Shaping a nanobody against a Xanthomonadaceae transcriptional regulator

The surface this nanobody covers is a cluster of short helices near the N-terminus of a transcriptional regulator from Xanthomonadaceae. It presents aromatic rings, prolines and isoleucines, with a few charged side chains alongside.

The target sequence is: MKALDLAIEIAQGPAALARALGIKPPSIFGWYARKRIPAERCAAIEAATGVPRHALRPDIFPVPSLRGGVAGGSAIEAPPVQPSDPVTSKPI

The starting nanobody is: QLQLVESGGGLVQAGGSLRLSCTASGSTADMGWFRQGPGKEREFVAYINWSGSEIYYADSVKGRFTISRDNAKNTLYLQMNSLKSEDTAVYYCAAWGGLRGYLFVWGKGTRVTVSS

The two are predicted to dock like this:
């Protein structure tokens, strides 16, 4: 799930990733509950964020080279600027 | 590190009501409730974004459960009305952290038992 954490960070929040994928935020919650990203979503996540599908589902997608490592921990610990509620957070 | 602690679980008769709370040790972004019934996988119950402008419910709880949050207290709530035996489960709070890169965290869970 670390690859999904990175994808959410790149997209600037779970709601922003959901919008980029054309899905609703509860779907992403469900992936964490099952500890599994649907294989059919991996290509769209890669297209939206650049996070490779073999990092999202290494059990399904082979690494393109002999490199077998998982990307290290987050190098970015900066606070988010609250992108989960963007300029529309108070529409009323 | 962000920690989530649920409370408010217990034994309640069918048709009754219960309010769950989840207190976060720090700032949170999107939050939600999940539950795991006996012999079942953990399932989605409810979702709320930081401002409360986006809310979603599982079909099985729509009209009976209400999610809310108090950002000043770092607390998430689930008001459960018209409880049924199939609502018996361990209820889990879940959140993304509001700081430091949106880390996803589960709470320890609180048990709800609905008796007839």

Structures and outcomes here are all computed, so each verdict comes from a prediction rather than an assay. Residues are numbered sequentially along each chain, not by an antibody scheme.

At the start, the binder's CDR3 loop lays W96 against target I8, P14, I28, F29 and Y32. Binder Y102 rests on target I8, Q12, G13 and P14, binder F104 on target F29 and Y32, and binder W106 on target Y32 and A33. Along the nanobody's side, F34, F44, Y47 and Y56 together cover target K24, P25, P26, F29 and A33, while D30 in CDR1 meets target P14. Every change below is made in the binder, on the best design so far.

What happens when G32Y adds a ring and Y47G takes one away? Predicted affinity falls sharply. Binder G32 only grazes target F29, whereas binder Y47 covers target P25, P26 and F29. The variant has no reliable placement on the target. Stripping that cover or crowding target F29 could each be responsible.

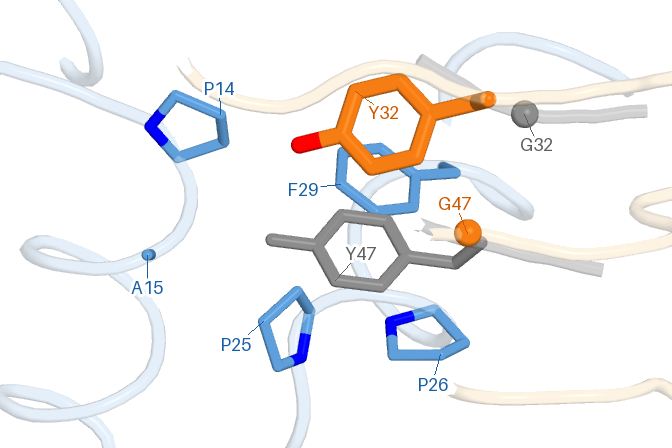
Y47G and G32Y near target P25, P26 and F29, with old side chains in gray, new ones in orange and target residues in blue. In every panel, a dashed line is a polar contact in that particular model; a bond that most other predictions lack is treated as absent in the text.

How does the starting design respond to Y56R and L99V? It is predicted to bind worse. Binder Y56 lies against target K24, P25 and P26, while binder L99 has no lasting contact. The new pose is uncertain, but arginine plausibly makes a poor neighbor for a lysine and fits prolines less well than a ring does.

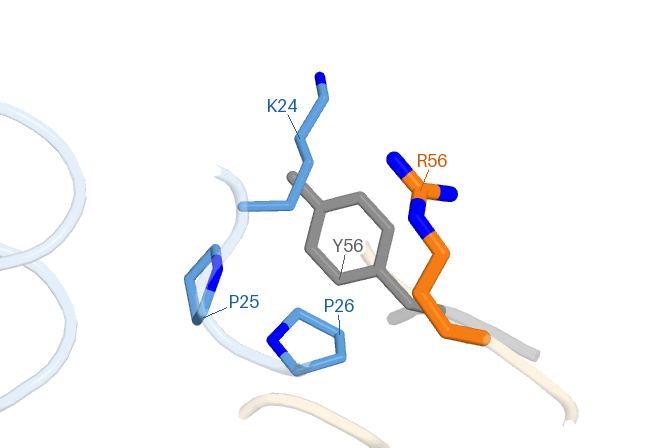
Y56R beside target K24, P25 and P26.

What about G98R and L103E, which put charges into CDR3? The pair is expected to help, and both are carried forward. Binder L103 only brushes target D5, and neither new side chain holds a contact with the target. Elsewhere, binder F44 gains contact with target F29, but the changed residues' own contacts do not explain the improvement.

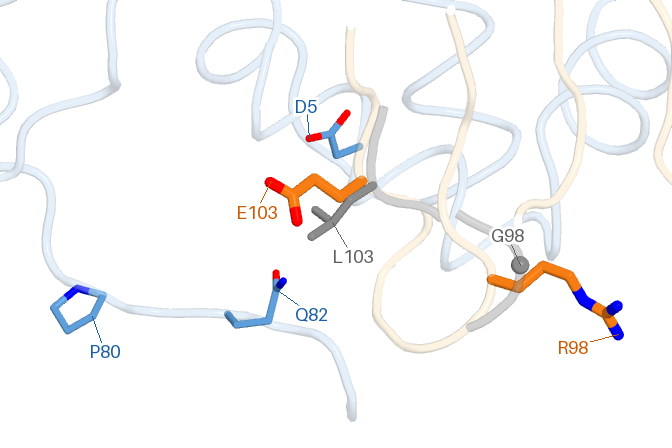
L103E and G98R with target D5, P80 and Q82.

Where do D30Y and W96L take this new design? They are predicted to destabilize the complex greatly, and no dependable pose emerges. Binder D30 touches target P14, and binder W96 spans the hydrophobic patch around target I8, P14 and F29. Leucine may be too small for that job, though the bulky tyrosine could also interfere.

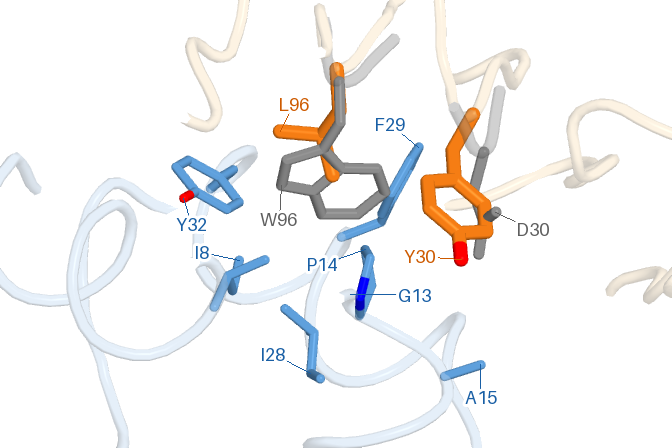
W96L and D30Y among target I8, P14, I28, F29 and Y32.

What comes of replacing tyrosines through Y47L and Y102Q? The result is predicted to be strongly deleterious. Binder Y47 sits on target P25, P26 and F29, and binder Y102 now runs along target I8, E9, Q12, G13 and P14. The variant cannot be placed with confidence, so lost hydrophobic contact at either site is only a likely explanation.

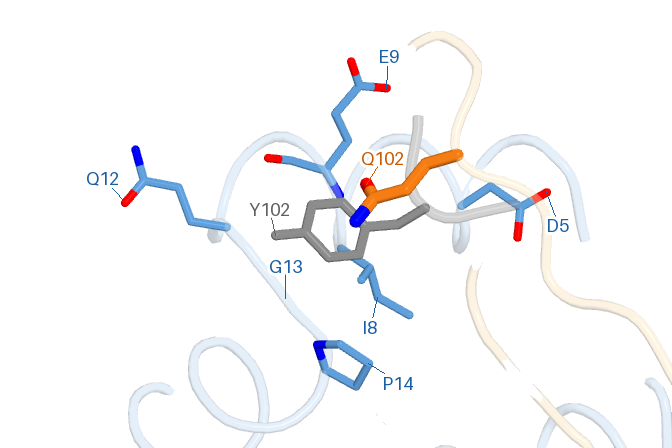
Y102Q next to target I8, E9, Q12, G13 and P14.

How do G32R, Y56A and Y102F fare together? They are expected to hurt badly, and the binding geometry becomes uncertain. Y102F removes just a hydroxyl, but Y56A removes the ring lying on target K24, P25 and P26, and G32R puts a long, charged chain near target F29. The latter changes look more disruptive, although this design cannot separate them.

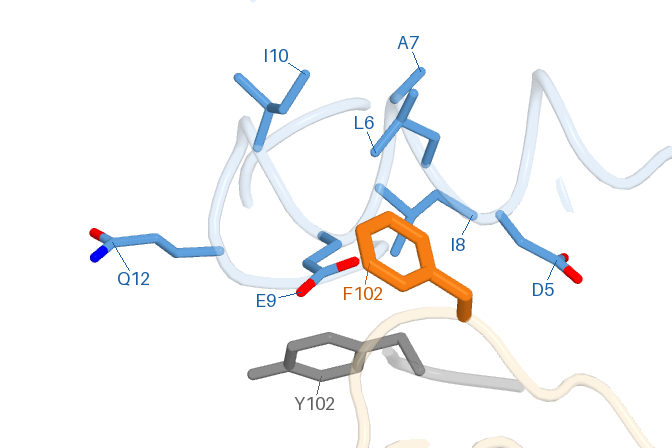
Y102F near target I8, E9 and Q12, with the variant laid onto the earlier design's pose.

And isoleucine at two sites, D30I and F104I? Predicted affinity drops steeply, with no trustworthy pose to inspect. Binder F104 lies against target F29 and Y32, and a branched aliphatic chain may not reproduce that fit between rings. Replacing the binder's aspartate beside target P14 may cost something too.

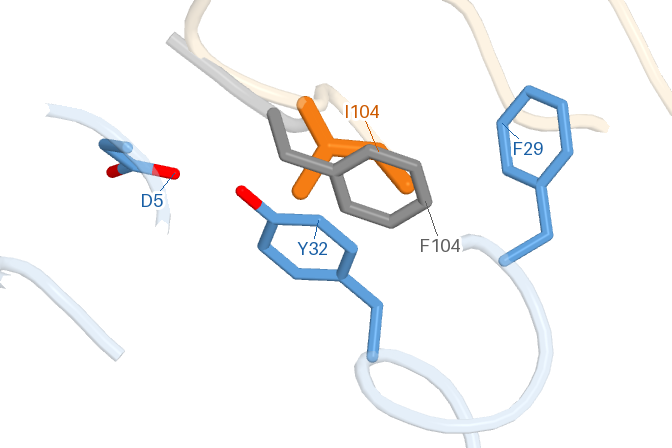
F104I with target D5, F29 and Y32.

What do the adjacent changes W96F and G97Y do? They are predicted to be beneficial, and both join the best design so far. Binder F96 keeps the tryptophan's contacts with target I8, P14, F29 and Y32, giving up I28, while binder Y97 finds no steady partner. The backbone of binder Y102 gains a hydrogen bond to target E9, and target F29 gains binder D30 as it loses binder F44. Perhaps the smaller ring lets the loop settle, or replacing glycine stiffens it.

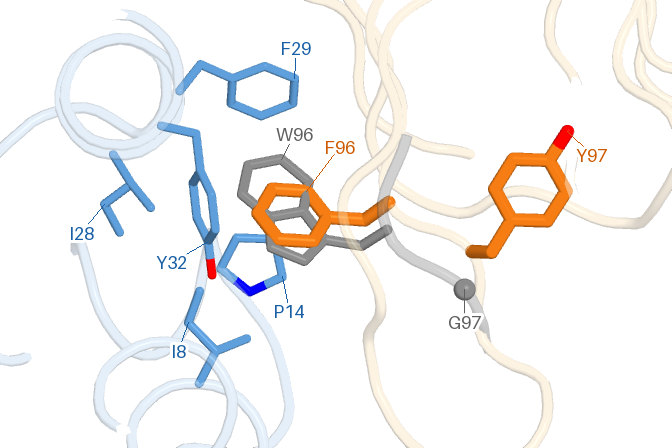
W96F and G97Y with target I8, P14, I28, F29 and Y32.

What follows from M31K and F104M? This design is predicted to bind worse. Binder residue 31 skims target F29 either way, and binder M104 still reaches target F29 and Y32. Binder W106 picks up contact with target Y32, but the backbone hydrogen bond to target E9 disappears. A flexible methionine may brace the loop less well than a ring, or the lysine may disturb CDR1.

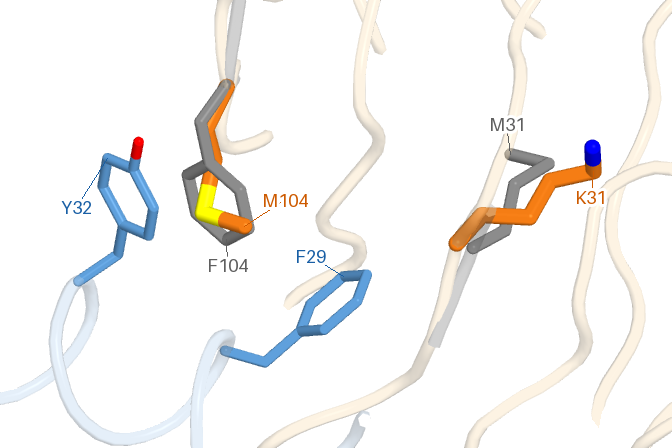
F104M and M31K beside target F29 and Y32.

How about R98L with F104H? Predicted affinity falls a long way. Binder residue 98 has no stable contact before or after, and binder H104 still meets target F29 and Y32. Yet binder Y102 loses both its packing and its hydrogen bond with target E9. A replacement can apparently keep its neighbors while another part of the loop lets go.

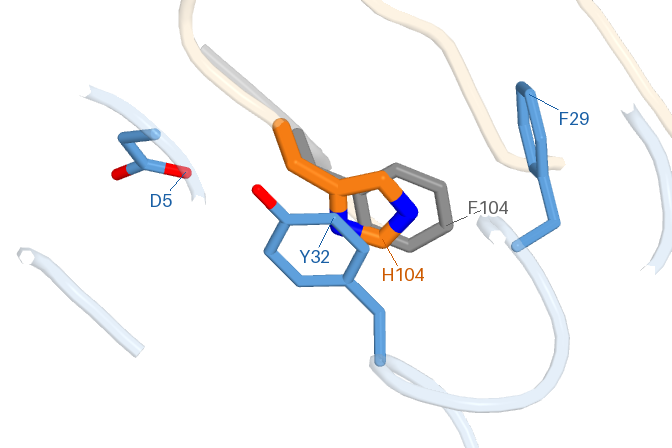
F104H with target D5, F29 and Y32.

What if F96S and Y102N bring in small polar side chains? The pair is expected to hurt severely, and the binder finds no convincing pose. The old rings together cover target I8, E9, P14, F29 and Y32, among others. Serine and asparagine probably offer too little nonpolar surface for this largely greasy patch.

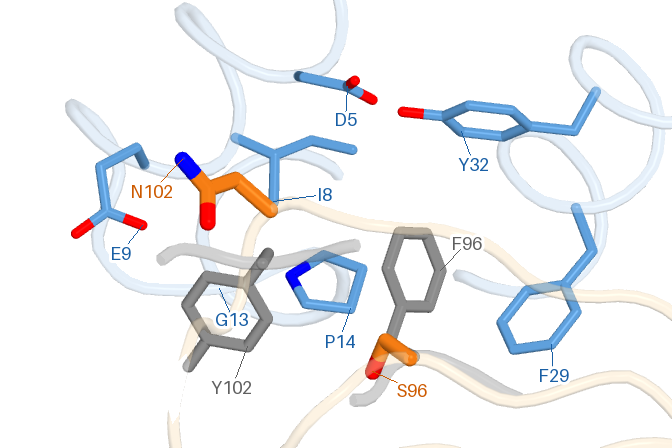
Y102N and F96S near target I8, E9, P14, F29 and Y32, with the variant laid onto the earlier design's pose.

What is the effect of Y47H, A94S and Y102L? They are predicted to stabilize the complex, and all three are carried forward. The pose shifts. Binder H47 keeps target F29 but leaves the prolines, and binder S94 loses the alanine's contact with target F29. Binder L102 covers less than tyrosine did, yet retains target I8, E9 and the backbone hydrogen bond.

Meanwhile, binder R98 forms a salt bridge with target E9, and binder F44 and Y56 reach target F29. Binder D30, F34 and Y56 release target F29, G30 and K24, respectively. The new charge pair may outweigh the lost packing, but no single change can take the credit.

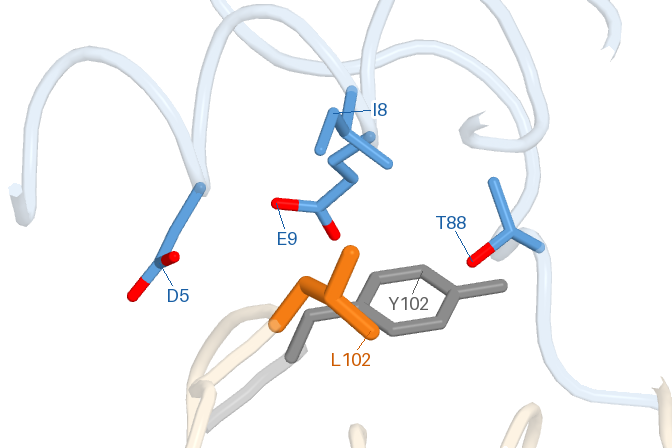
Y102L near target D5, I8 and E9, with the old binder laid onto the new pose.

What happens when H47Y restores the tyrosine alongside R98K? Predicted affinity rises, making this the best design so far. In another shift of pose, binder Y47 touches target P25 as well as F29, and binder K98 keeps the salt bridge to target E9. Binder D30, F34 and Y56 recover the contacts they had just released, while binder F44 and Y56 leave target F29 and binder F104 loses a backbone hydrogen bond to target D5. The larger ring plausibly suits the proline surface, though the lysine may contribute.

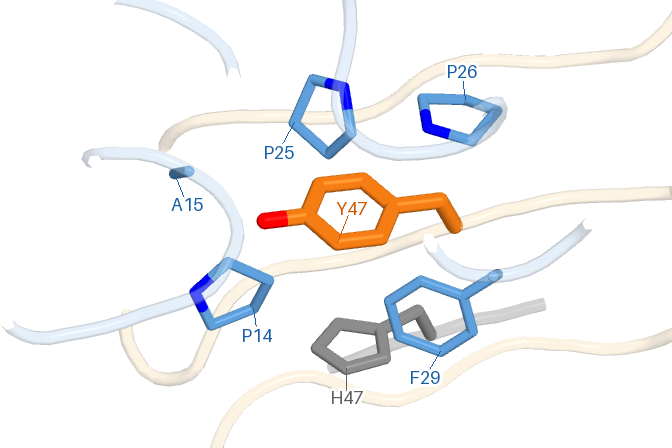
H47Y facing target P25, P26 and F29.

How does that design take D30E, Y47L and F104W? It is predicted to bind far worse, with no well-defined pose. Each of the replaced residues touches target F29, so the changes remodel that ring's surroundings from several sides. A longer acid or larger ring may crowd it, and leucine may leave target P25 uncovered.

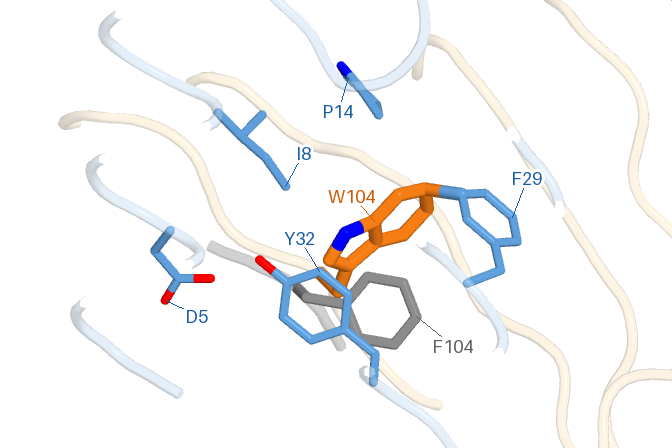
F104W among target I8, P14, F29 and Y32.

What about returning to tryptophan with F96W, together with L102H? The combination is predicted to be highly deleterious. Binder W96 keeps the phenylalanine's partners and adds target D5. However, binder H102 retains only packing on target E9, losing target I8 and the hydrogen bond, and binder K98 loses its salt bridge. Since earlier designs accommodate tryptophan, the loosened hold around target E9 seems the likelier cost, whichever change triggers it.

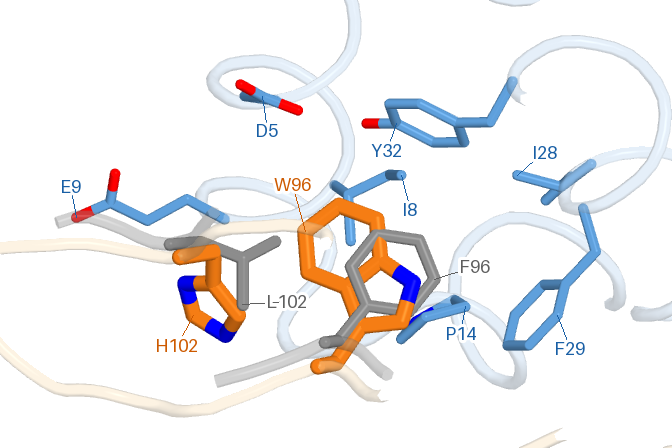
F96W and L102H with target D5, I8, E9, P14, F29 and Y32.

Where do D30Y, Y47V and F96L lead? Predicted affinity falls sharply. The pose shifts, with binder Y30 keeping only target P14, binder V47 keeping only target F29, and binder L96 merely grazing target D5, I8 and Y32. Binder F44 gains target F29 and the backbone of binder F104 bonds to target D5, but binder F34, Y56 and F104 lose target G30, K24 and F29, respectively. The smaller aliphatic chains seem unable to fill the space the rings occupied.

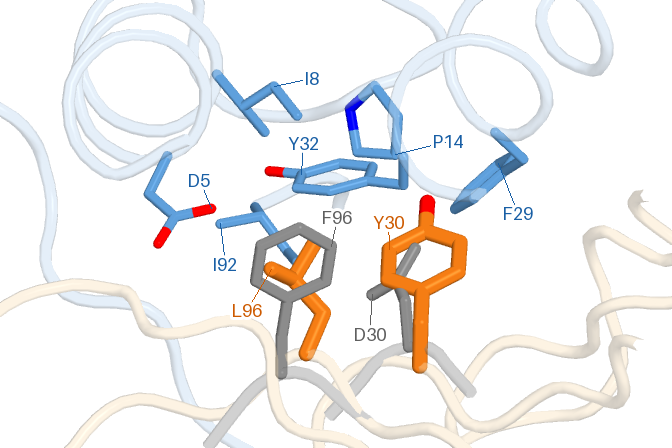
F96L and D30Y near target D5, I8, P14, F29 and Y32, with the old binder laid onto the new pose.

The best design overall is the one made by H47Y and R98K. Relative to the start it carries A94S, W96F, G97Y, G98K, Y102L and L103E, and it is predicted to bind far better, with a confidently modelled interface.

Its sequence is: QLQLVESGGGLVQAGGSLRLSCTASGSTADMGWFRQGPGKEREFVAYINWSGSEIYYADSVKGRFTISRDNAKNTLYLQMNSLKSEDTAVYYCSAFYKLRGLEFVWGKGTRVTVSS

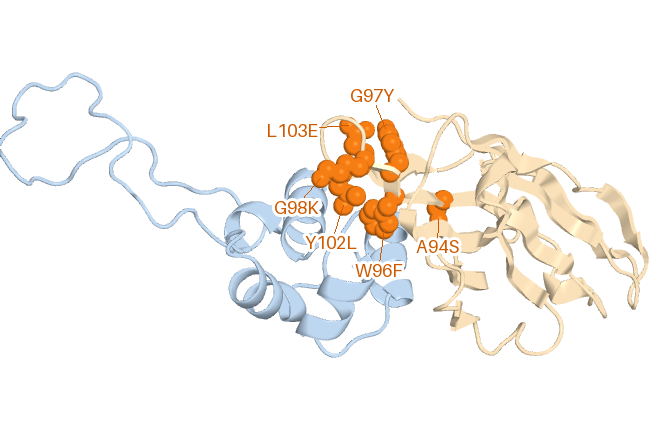
The whole final complex, with the target in pale blue, the binder in pale orange and side chains that differ from the start as orange spheres.

For this target, the predictions favor aromatic cover over the hydrophobic patch. That means binder F96 against target I8, P14, F29 and Y32, binder F104 against target F29 and Y32, and binder Y47 and Y56 by the target's P25 and P26 stretch. Binder F34, F44 and W106 complete the surface, though they are never varied. At target E9, the favored arrangement is a positive side chain at binder position 98, plus a residue such as leucine at binder position 102 that rests on target I8 while its backbone bonds to the glutamate. Binder S94, Y97 and E103 come along without a clear contact role.

The predictions disfavor designs that remove the ring at binder position 56 or 96, put glycine or an aliphatic chain at 47, replace F104, put glutamine, asparagine or histidine at 102, or enlarge D30 or G32. Because these changes always come in combinations, they are patterns and not verdicts on single residues. The favored binder keeps well-fitted rings around target F29 and the prolines, and meets target E9 with both a salt bridge and a backbone hydrogen bond.